Antibody substitutions against a cupin domain protein

The target is an (S)-ureidoglycine aminohydrolase cupin domain-containing protein from Pseudomonadota: MTQIIVDHNPSEEKLKQLGVSSWSIWDCAPSKFPLNFDSATESAYVLEGEIHVTPQGGETVVIKAGDFVVFPKGLKSNWEVTKQLKKHYKHS

The starting binder is an antibody Fv with heavy and light variable domains: VH: QVQLKESGPGILQPSQTLSLTCSFSGFSFNEPGLGASWIRQPSGKGLEWLAHISQDDDKWYNPSLKSRLKISKDTSNNQVFLKITSVDTADTATYYCVQLYRNYWGQGTSVTVSS VL: DIVLTQSPGSLAVSLGQRATISCRASESLEDDGSDWLHWYQQKPGQPPKLLIYRASDRASGIPDRFSGSGSRTDFTLTINPVEADDVATYYCQQFDELPVTFGAGTKLEIK

Co-folded model of the target and the binder:
């Protein structure tokens, strides 16, 4: 199961219950790179920017500031960071 | 916050092997850190990309220098290494360790190959 | 490898005037609707600083007097008006494919 799941309108209650504000911060400049999730699932909340993530054999998903996203373990993807990115993230 | 710091021999002789170390913090190869690259710059000249190593230990080299370059990493100690064999005066430069996809640059370390 | 050709190699401009620097790529840098050409500023003793990404977008904290334009193979960095703090060498860099390559640089001076 390698489908990217995006919640474009996460509630404040959801984010608080998950503890997103305590998650690590990651940032990335505009660039292109492959990114595979071989070891763990990543949950992320995008604080700034925009990414276009294309799963191997799938359609591109656009993820923007304010979105909550899950990148499942086993996902193989290509990333295009189109605007300076900043996100909370956690691996599970 | 991501920080990268290069270290090297400063001065070496032609035909020796240049060994460079990049020590970093604020990311880890056990996390989505996107790897590290080496870029060099001779004094007063342009930037030259040398090599990249990914989180998954995939490696890329500048084709014009490929036979002389070896990049490697030590995940446990947060270090990336570059070796350049058979150096000559053309290898005199400032060497940068870079997390290029995230636009983090080290301050650089100067290397002089004296004749 | 993608070759980036910058011109001119050096440029002298009066304070308050316009500086124009060009970068031509040996093949198109367009991919999925974006042109993957970046511009950097470098002052002596410092690593390069990102100015413009994806041909025309300013990096955070970069003043409006820096602008980028162009597409596919032909790109331009414009500095208008030139200020004393802009004395530096400017590099274009492509991020479309490996190996990442840079132009040879353009040194900007005040005349």
């Amino acid at each position: 199961m390698t489908q990217i799941i995006v919640d474009h309108n996460p509630s404040e209650e959801k984010l608080k219950q998950l503890g997103v504000s305590s998650w690590s911060i990651w940032d990335c400049a505009p660039s292109k790179f492959p990114l595979n999730f071989d070891s763990a699932t990543e949950s992320a909340y995008v604080l700034e920017g925009e990414i276009h993530v294309t799963p191997q054999g799938g359609e591109t998903v656009v993820i923007k500031a304010g979105d909550f996203v899950v990148f499942p373990k086993g996902l193989k993807s290509n990333w295009e960071v189109t605007k300076q990115l900043k996100k909370h993230y956690k691996h599970s | 916050q991501v920080q990268l710091k290069e270290s090297g021999p400063g001065i070496l002789q032609p035909s020796q092997t240049l060994s460079l170390t990049c020590s970093f913090s604020g990311f880890s190869f056990n996390e989505p850190g996107l790897g590290a690259s080496w870029i060099r710059q001779p004094s007063g000249k342009g930037l030259e990309w040398l090599a990249h190593i990914s989180q998954d230990d995939d490696k890329w080299y500048n084709p014009s220098l490929k036979s002389r370059l070896k990049i490697s990493k030590d995940t446990s100690n947060n270090q990336v290494f570059l070796k350049i064999t058979s150096v000559d005066t053309a290898d005199t430069a400032t060497y940068y360790c870079v997390q290029l996809y995230r636009n983090y640059w080290g301050q650089g370390t100067s290397v002089t190959v004296s004749s | 490898d993608i070759v980036l050709t910058q011109s001119p190699g050096s440029l002298a401009v009066s304070l308050g005037q316009r500086a124009t620097i060009s970068c031509r790529a040996s093949e198109s840098l367009e991919d999925d609707g974006s042109d993957w050409l970046h511009w950097y500023q470098q002052k002596p003793g410092q690593p390069p600083k990102l100015l413009i990404y994806r041909a025309s977008d300013r990096a955070s904290g970069i003043p409006d007097r820096f602008s980028g334009s162009g597409s596919r193979t032909d790109f331009t960095l414009t500095i208008n008006p030139v200020e004393a703090d802009d004395v530096a060498t400017y590099y274009c860099q492509q991020f479309d494919e490996l190996p990442v390559t840079f132009g040879a640089g353009t040194k900007l001076e005040i005349k």

All structures here are predicted, and the binding outcomes are computed from them rather than measured. Numbering runs sequentially along each chain and follows no antibody scheme. Binder residues are marked heavy or light.

The site centres on the target's strand and loop residues from Trp26 to Phe33, together with parts of the stretch from Glu80 to His91. The heavy chain mainly faces target Trp26, Asp27 and Phe33, while the light chain faces target Pro30, Lys32, Glu80 and Thr82. Both touch target Ser31.

What does heavy Tyr101Leu, in CDR-H3, do in the first round?

Result: Predicted binding is much weaker, and the starting design stays. The tyrosine lies against target Ser31 and Phe33, while its backbone hydrogen bonds to Ser31 and to the backbone of target Ala29. With leucine, the complex cannot be placed reliably. Leucine has the same backbone groups, so the ring probably helps to seat the loop.

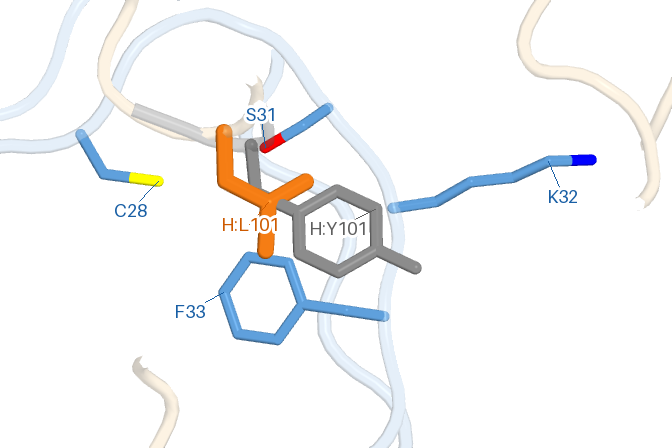
Heavy Tyr101Leu is shown with the old side chain in gray, the new one in orange, and target Cys28, Ser31, Lys32 and Phe33 in blue. Dashes in these pictures mark polar contacts in a single prediction; only those that persist from model to model count as bonds in the text.

What happens with heavy Tyr104Phe, further along CDR-H3?

Result: This also gives much weaker predicted binding and is dropped. The tyrosine rests against target Asp27 and hydrogen bonds to it, whereas the variant has no dependable modelled arrangement. Phenylalanine lacks only the hydroxyl, which suggests that a hydrogen bond donor beside this aspartate matters.

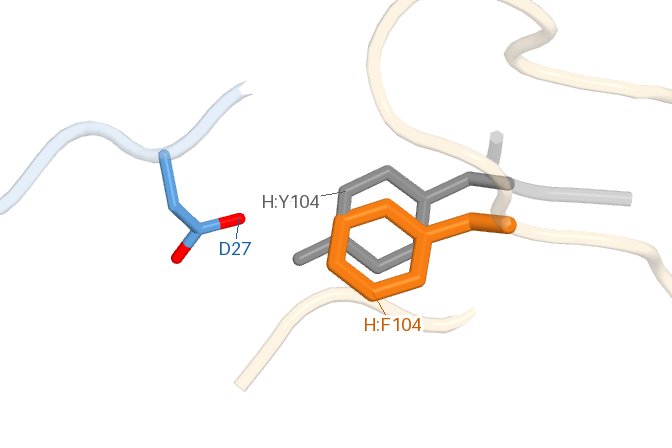
Heavy Tyr104Phe is shown beside target Asp27.

How does heavy Arg102His, in the same loop, fare?

Result: Predicted binding is weaker, so arginine stays. Arginine contacts target Trp26 and Cys28, hydrogen bonds to the backbone of target Asp27 and forms a salt bridge with its side chain. Histidine still touches Trp26 and hydrogen bonds to Asp27, but loses the salt bridge and the Cys28 contact. Backbone hydrogen bonds from heavy Pro32 to target Trp26 and heavy Tyr101 to target Ser31 also disappear. A shorter, mostly neutral side chain seems a poorer partner for the aspartate.

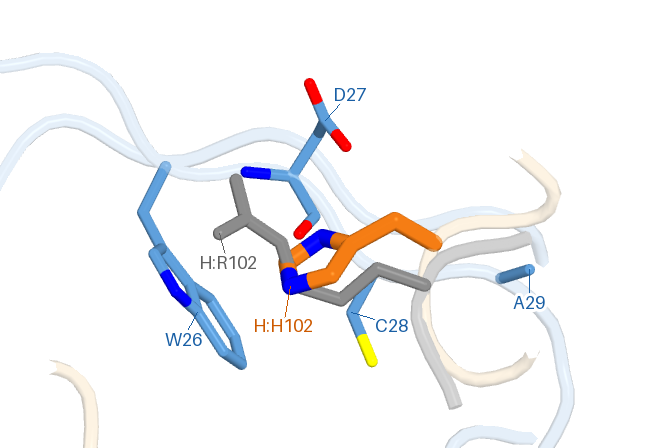
Heavy Arg102His is shown with target Trp26, Asp27, Cys28 and Ala29.

What comes of light Ala59Phe, in the framework?

Result: Predicted binding is stronger, and this becomes the best design so far. Alanine has no steady contact with the target, while phenylalanine reaches Gln84 in a target loop. The larger side chain probably helps by burying more surface at the edge of the site.

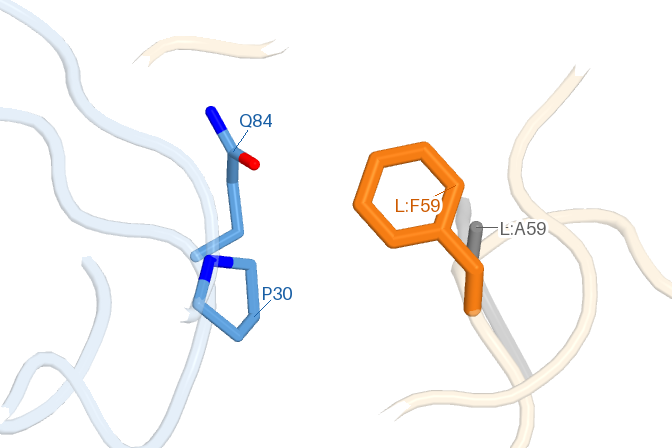
Light Ala59Phe is shown with target Pro30 and Gln84.

And what about another framework substitution, light Trp36Tyr?

Result: The variant is predicted to bind much more weakly and is set aside. Tryptophan lies across target Ser31, Lys32 and Glu80, spanning both stretches of the site. Tyrosine yields no trustworthy complex, perhaps because its smaller ring cannot cover the same surface.

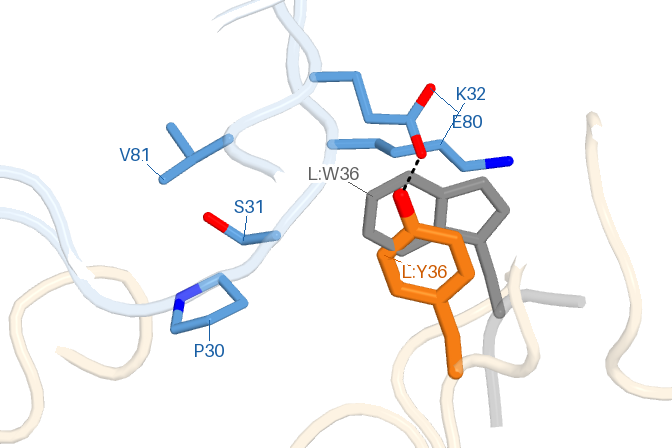
Light Trp36Tyr is shown with target Pro30, Ser31, Lys32, Glu80 and Val81.

What follows from the pair heavy Tyr101Ile/Tyr104Asn?

Result: Predicted binding is much weaker than for the best design so far, and both tyrosines stay. The pair removes the ring against target Ser31 and Phe33 and the one against target Asp27. The new complex is too uncertain to read, and the loss cannot be divided between the substitutions, although it agrees with earlier rounds at each position.

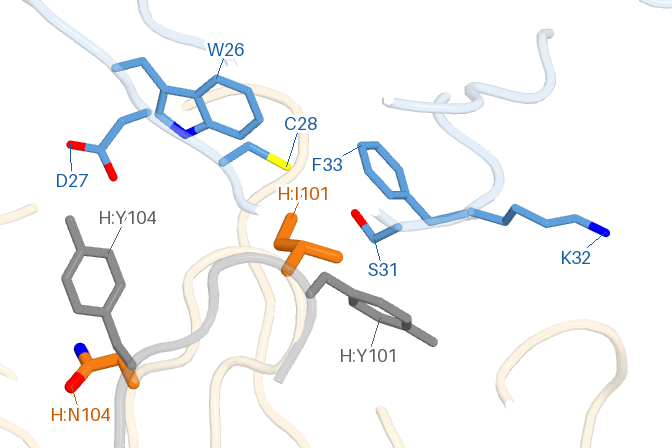
Heavy Tyr101Ile/Tyr104Asn is shown with target residues including Asp27, Ser31 and Phe33.

What does heavy Tyr101Gly do?

Result: Again predicted binding is much weaker, and the substitution is dropped. Glycine offers no side chain to target Ser31 or Phe33, and no reliable binding geometry emerges. Added flexibility may contribute, but leucine also fares badly here, so the missing tyrosine side chain is the simpler inference.

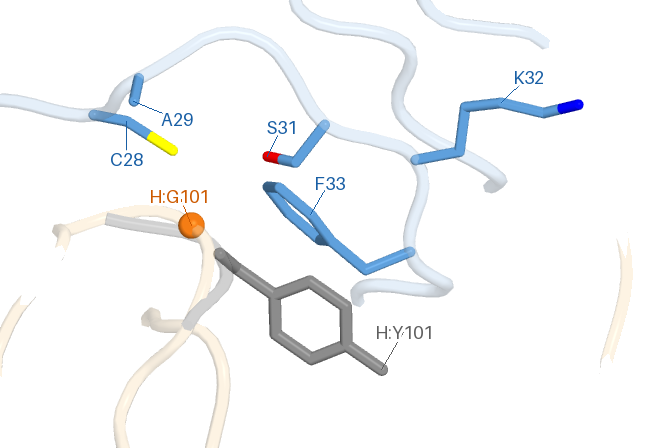
Heavy Tyr101Gly is shown with target Cys28, Ala29, Ser31, Lys32 and Phe33.

How does heavy Pro32Tyr/light Asp57Ser, in CDR-H1 and CDR-L2, turn out?

Result: The pair gives stronger predicted binding, and both substitutions are carried forward. Proline touches target Trp26 and Tyr89 and hydrogen bonds to Trp26 through its backbone. Tyrosine gives up that bond but lies against target Trp26, Leu35 and Glu42, and hydrogen bonds to Glu42 and Lys87, as suits a hydroxyl that can both donate and accept. Light position 57 has no steady target contact before or after, though light Tyr53 now touches target Lys83. The new tyrosine is the more visible change, but this round cannot assign the credit.

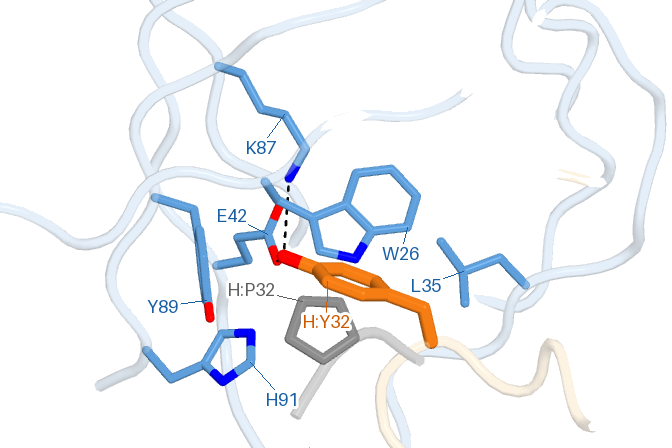
Heavy Pro32Tyr is shown with target Trp26, Leu35, Glu42, Lys87, Tyr89 and His91.

What is the effect of light Phe95Asn, in CDR-L3?

Result: Predicted binding weakens, and phenylalanine stays. Both residues touch target Ser31. Asparagine adds a hydrogen bond to the backbone of target Lys32, but light His38 loses its bond to the backbone of target Pro30. The new bond apparently does not make up for that loss and the missing aromatic bulk.

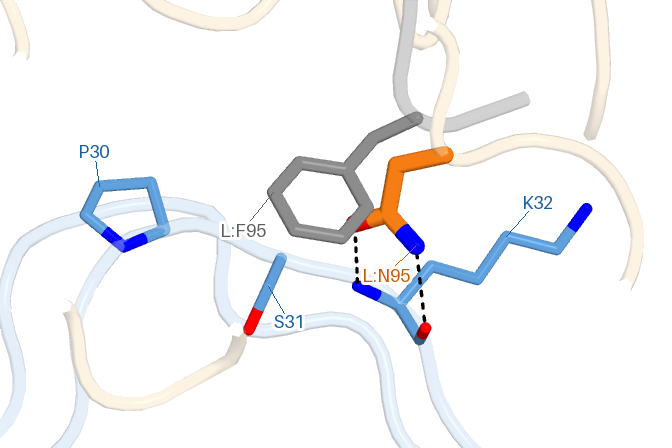
Light Phe95Asn is shown with target Pro30, Ser31 and Lys32.

Where does heavy Leu34Thr, in CDR-H1, lead?

Result: It leads to weaker predicted binding and is not kept. Leucine contacts target Trp26 and Phe33, while threonine reaches only Trp26. Heavy Tyr32 gains contact with target Phe37 and His91 but loses its hydrogen bond to Glu42, and light Tyr53 leaves target Lys83. The aromatic patch probably suits a longer, hydrophobic side chain.

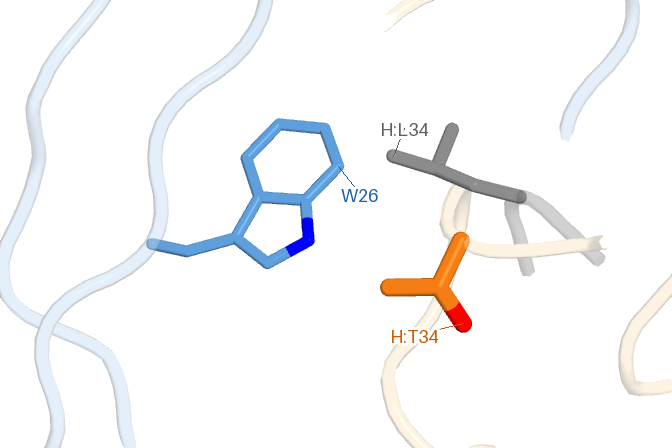
Heavy Leu34Thr is shown beside target Trp26, with the old binder laid onto the new pose.

What happens when heavy position 32 changes again, with Tyr32Ile?

Result: Predicted binding is about the same, and tyrosine is retained. Isoleucine gives up the hydrogen bonds to target Glu42 and Lys87. It sits against target Trp26, Tyr89 and His91 instead and regains the backbone hydrogen bond to Trp26, while light Tyr53 loses contact with target Lys83. Different sets of contacts thus seem to serve similarly here, and the tyrosine hydroxyl does not look essential.

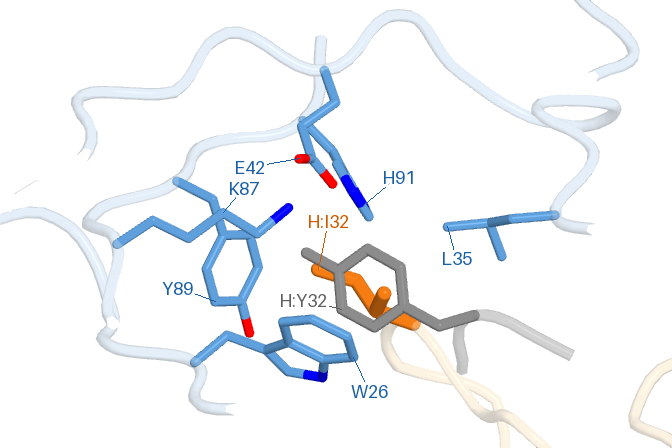
Heavy Tyr32Ile is shown with target Trp26, Leu35, Glu42, Lys87, Tyr89 and His91.

How does the design respond to light Tyr53Met, in CDR-L2?

Result: Binding is predicted to be weaker, so tyrosine remains. It touches target Pro30 and Lys83, whereas methionine keeps only Pro30. Light Arg54 gains contact with Pro30, but light Phe59 loses target Gln84. The rigid ring may help to hold this part of the light chain against the target.

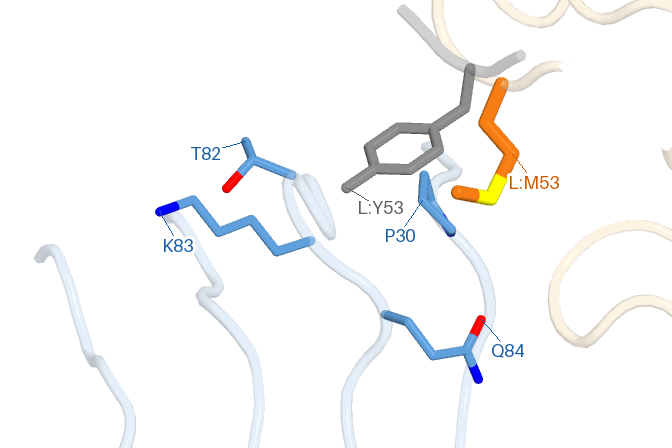
Light Tyr53Met is shown with target Pro30, Thr82, Lys83 and Gln84.

What does heavy Tyr101Asp/light Arg54His bring?

Result: Predicted binding is much weaker, and neither substitution is kept. In the best design so far, the tyrosine lies against target Ser31, Lys32 and Phe33, while the CDR-L2 arginine touches target Thr82 and hydrogen bonds to its backbone. The variant cannot be positioned with confidence. Earlier rounds suggest that losing the tyrosine could explain this alone, so the effect of the histidine is unknown.

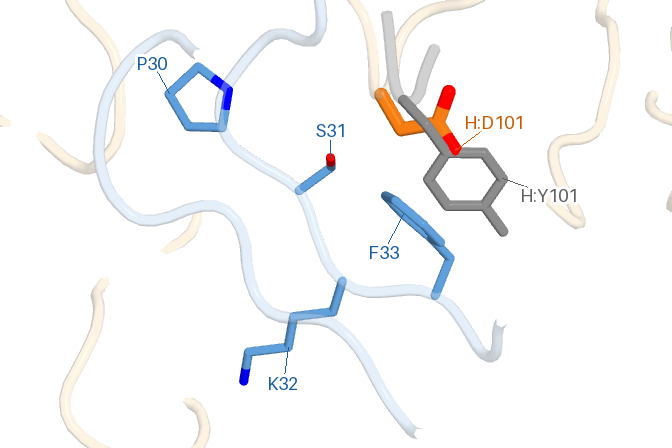
Heavy Tyr101Asp is shown with target Pro30, Ser31, Lys32 and Phe33.

What about heavy Leu100Ile, in CDR-H3?

Result: Predicted binding is stronger, and isoleucine joins the best design so far. Neither residue touches the target steadily, so the contacts do not explain the gain. Branching closer to the backbone might steady the loop carrying heavy Tyr101 and Arg102, but that is conjecture.

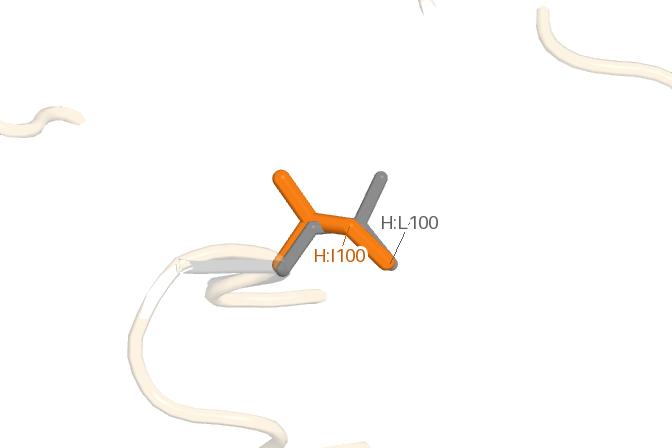
Heavy Leu100Ile is shown, with no target residue close enough to be drawn.

What does light Asp32Asn do in CDR-L1?

Result: Predicted binding is essentially unchanged, and aspartate stays. Its negative charge sits near that of target Glu80, while the neutral asparagine only grazes this residue. Removing the like charge brings no clear benefit, so the repulsion may cost little.

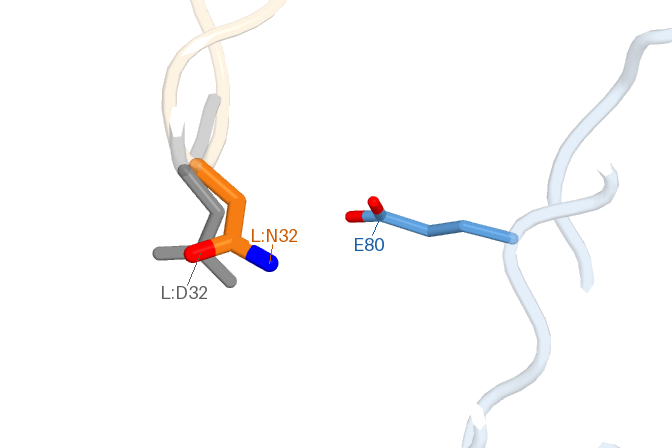
Light Asp32Asn is shown beside target Glu80.

The best design overall carries heavy Pro32Tyr/Leu100Ile and light Asp57Ser/Ala59Phe. Its predicted binding is much stronger than that of the starting design, and its interface is modelled with confidence.

Its sequence is: VH: QVQLKESGPGILQPSQTLSLTCSFSGFSFNEYGLGASWIRQPSGKGLEWLAHISQDDDKWYNPSLKSRLKISKDTSNNQVFLKITSVDTADTATYYCVQIYRNYWGQGTSVTVSS VL: DIVLTQSPGSLAVSLGQRATISCRASESLEDDGSDWLHWYQQKPGQPPKLLIYRASSRFSGIPDRFSGSGSRTDFTLTINPVEADDVATYYCQQFDELPVTFGAGTKLEIK

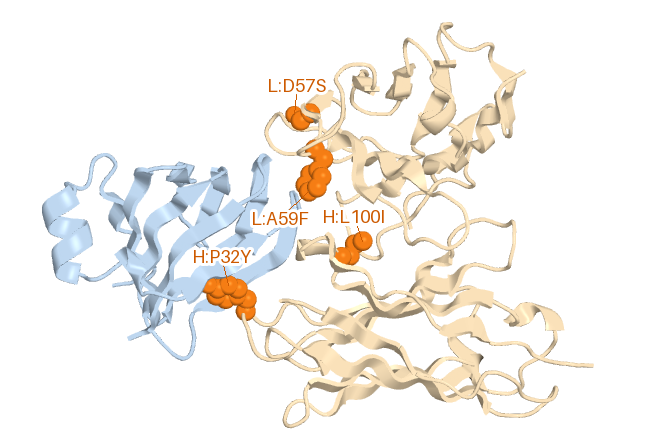
The whole final complex is shown with the target in pale blue, the binder in pale orange and the side chains that differ from the start as orange spheres.

What, then, does this target want from a binder? At the centre, the predictions favor large aromatic side chains, with heavy Tyr101 over target Ser31 to Phe33 and light Trp36 across target Ser31, Lys32 and Glu80. Beside target Asp27, they favor the positive charge of heavy Arg102 and the hydroxyl of heavy Tyr104.

Around that centre, they favor hydrophobic heavy Leu34 against target Trp26 and Phe33, and aromatic rings at light positions 95, 53 and 59 against target Ser31, Pro30 and Gln84 respectively. Heavy position 32 accepts tyrosine or isoleucine, both tried only alongside light Ser57. Heavy position 100 does better with isoleucine than leucine despite having no steady target contact.

The predictions argue against shrinking the central aromatics, removing the partners of target Asp27, or exchanging hydrophobic bulk for a small polar side chain, even one that adds a hydrogen bond.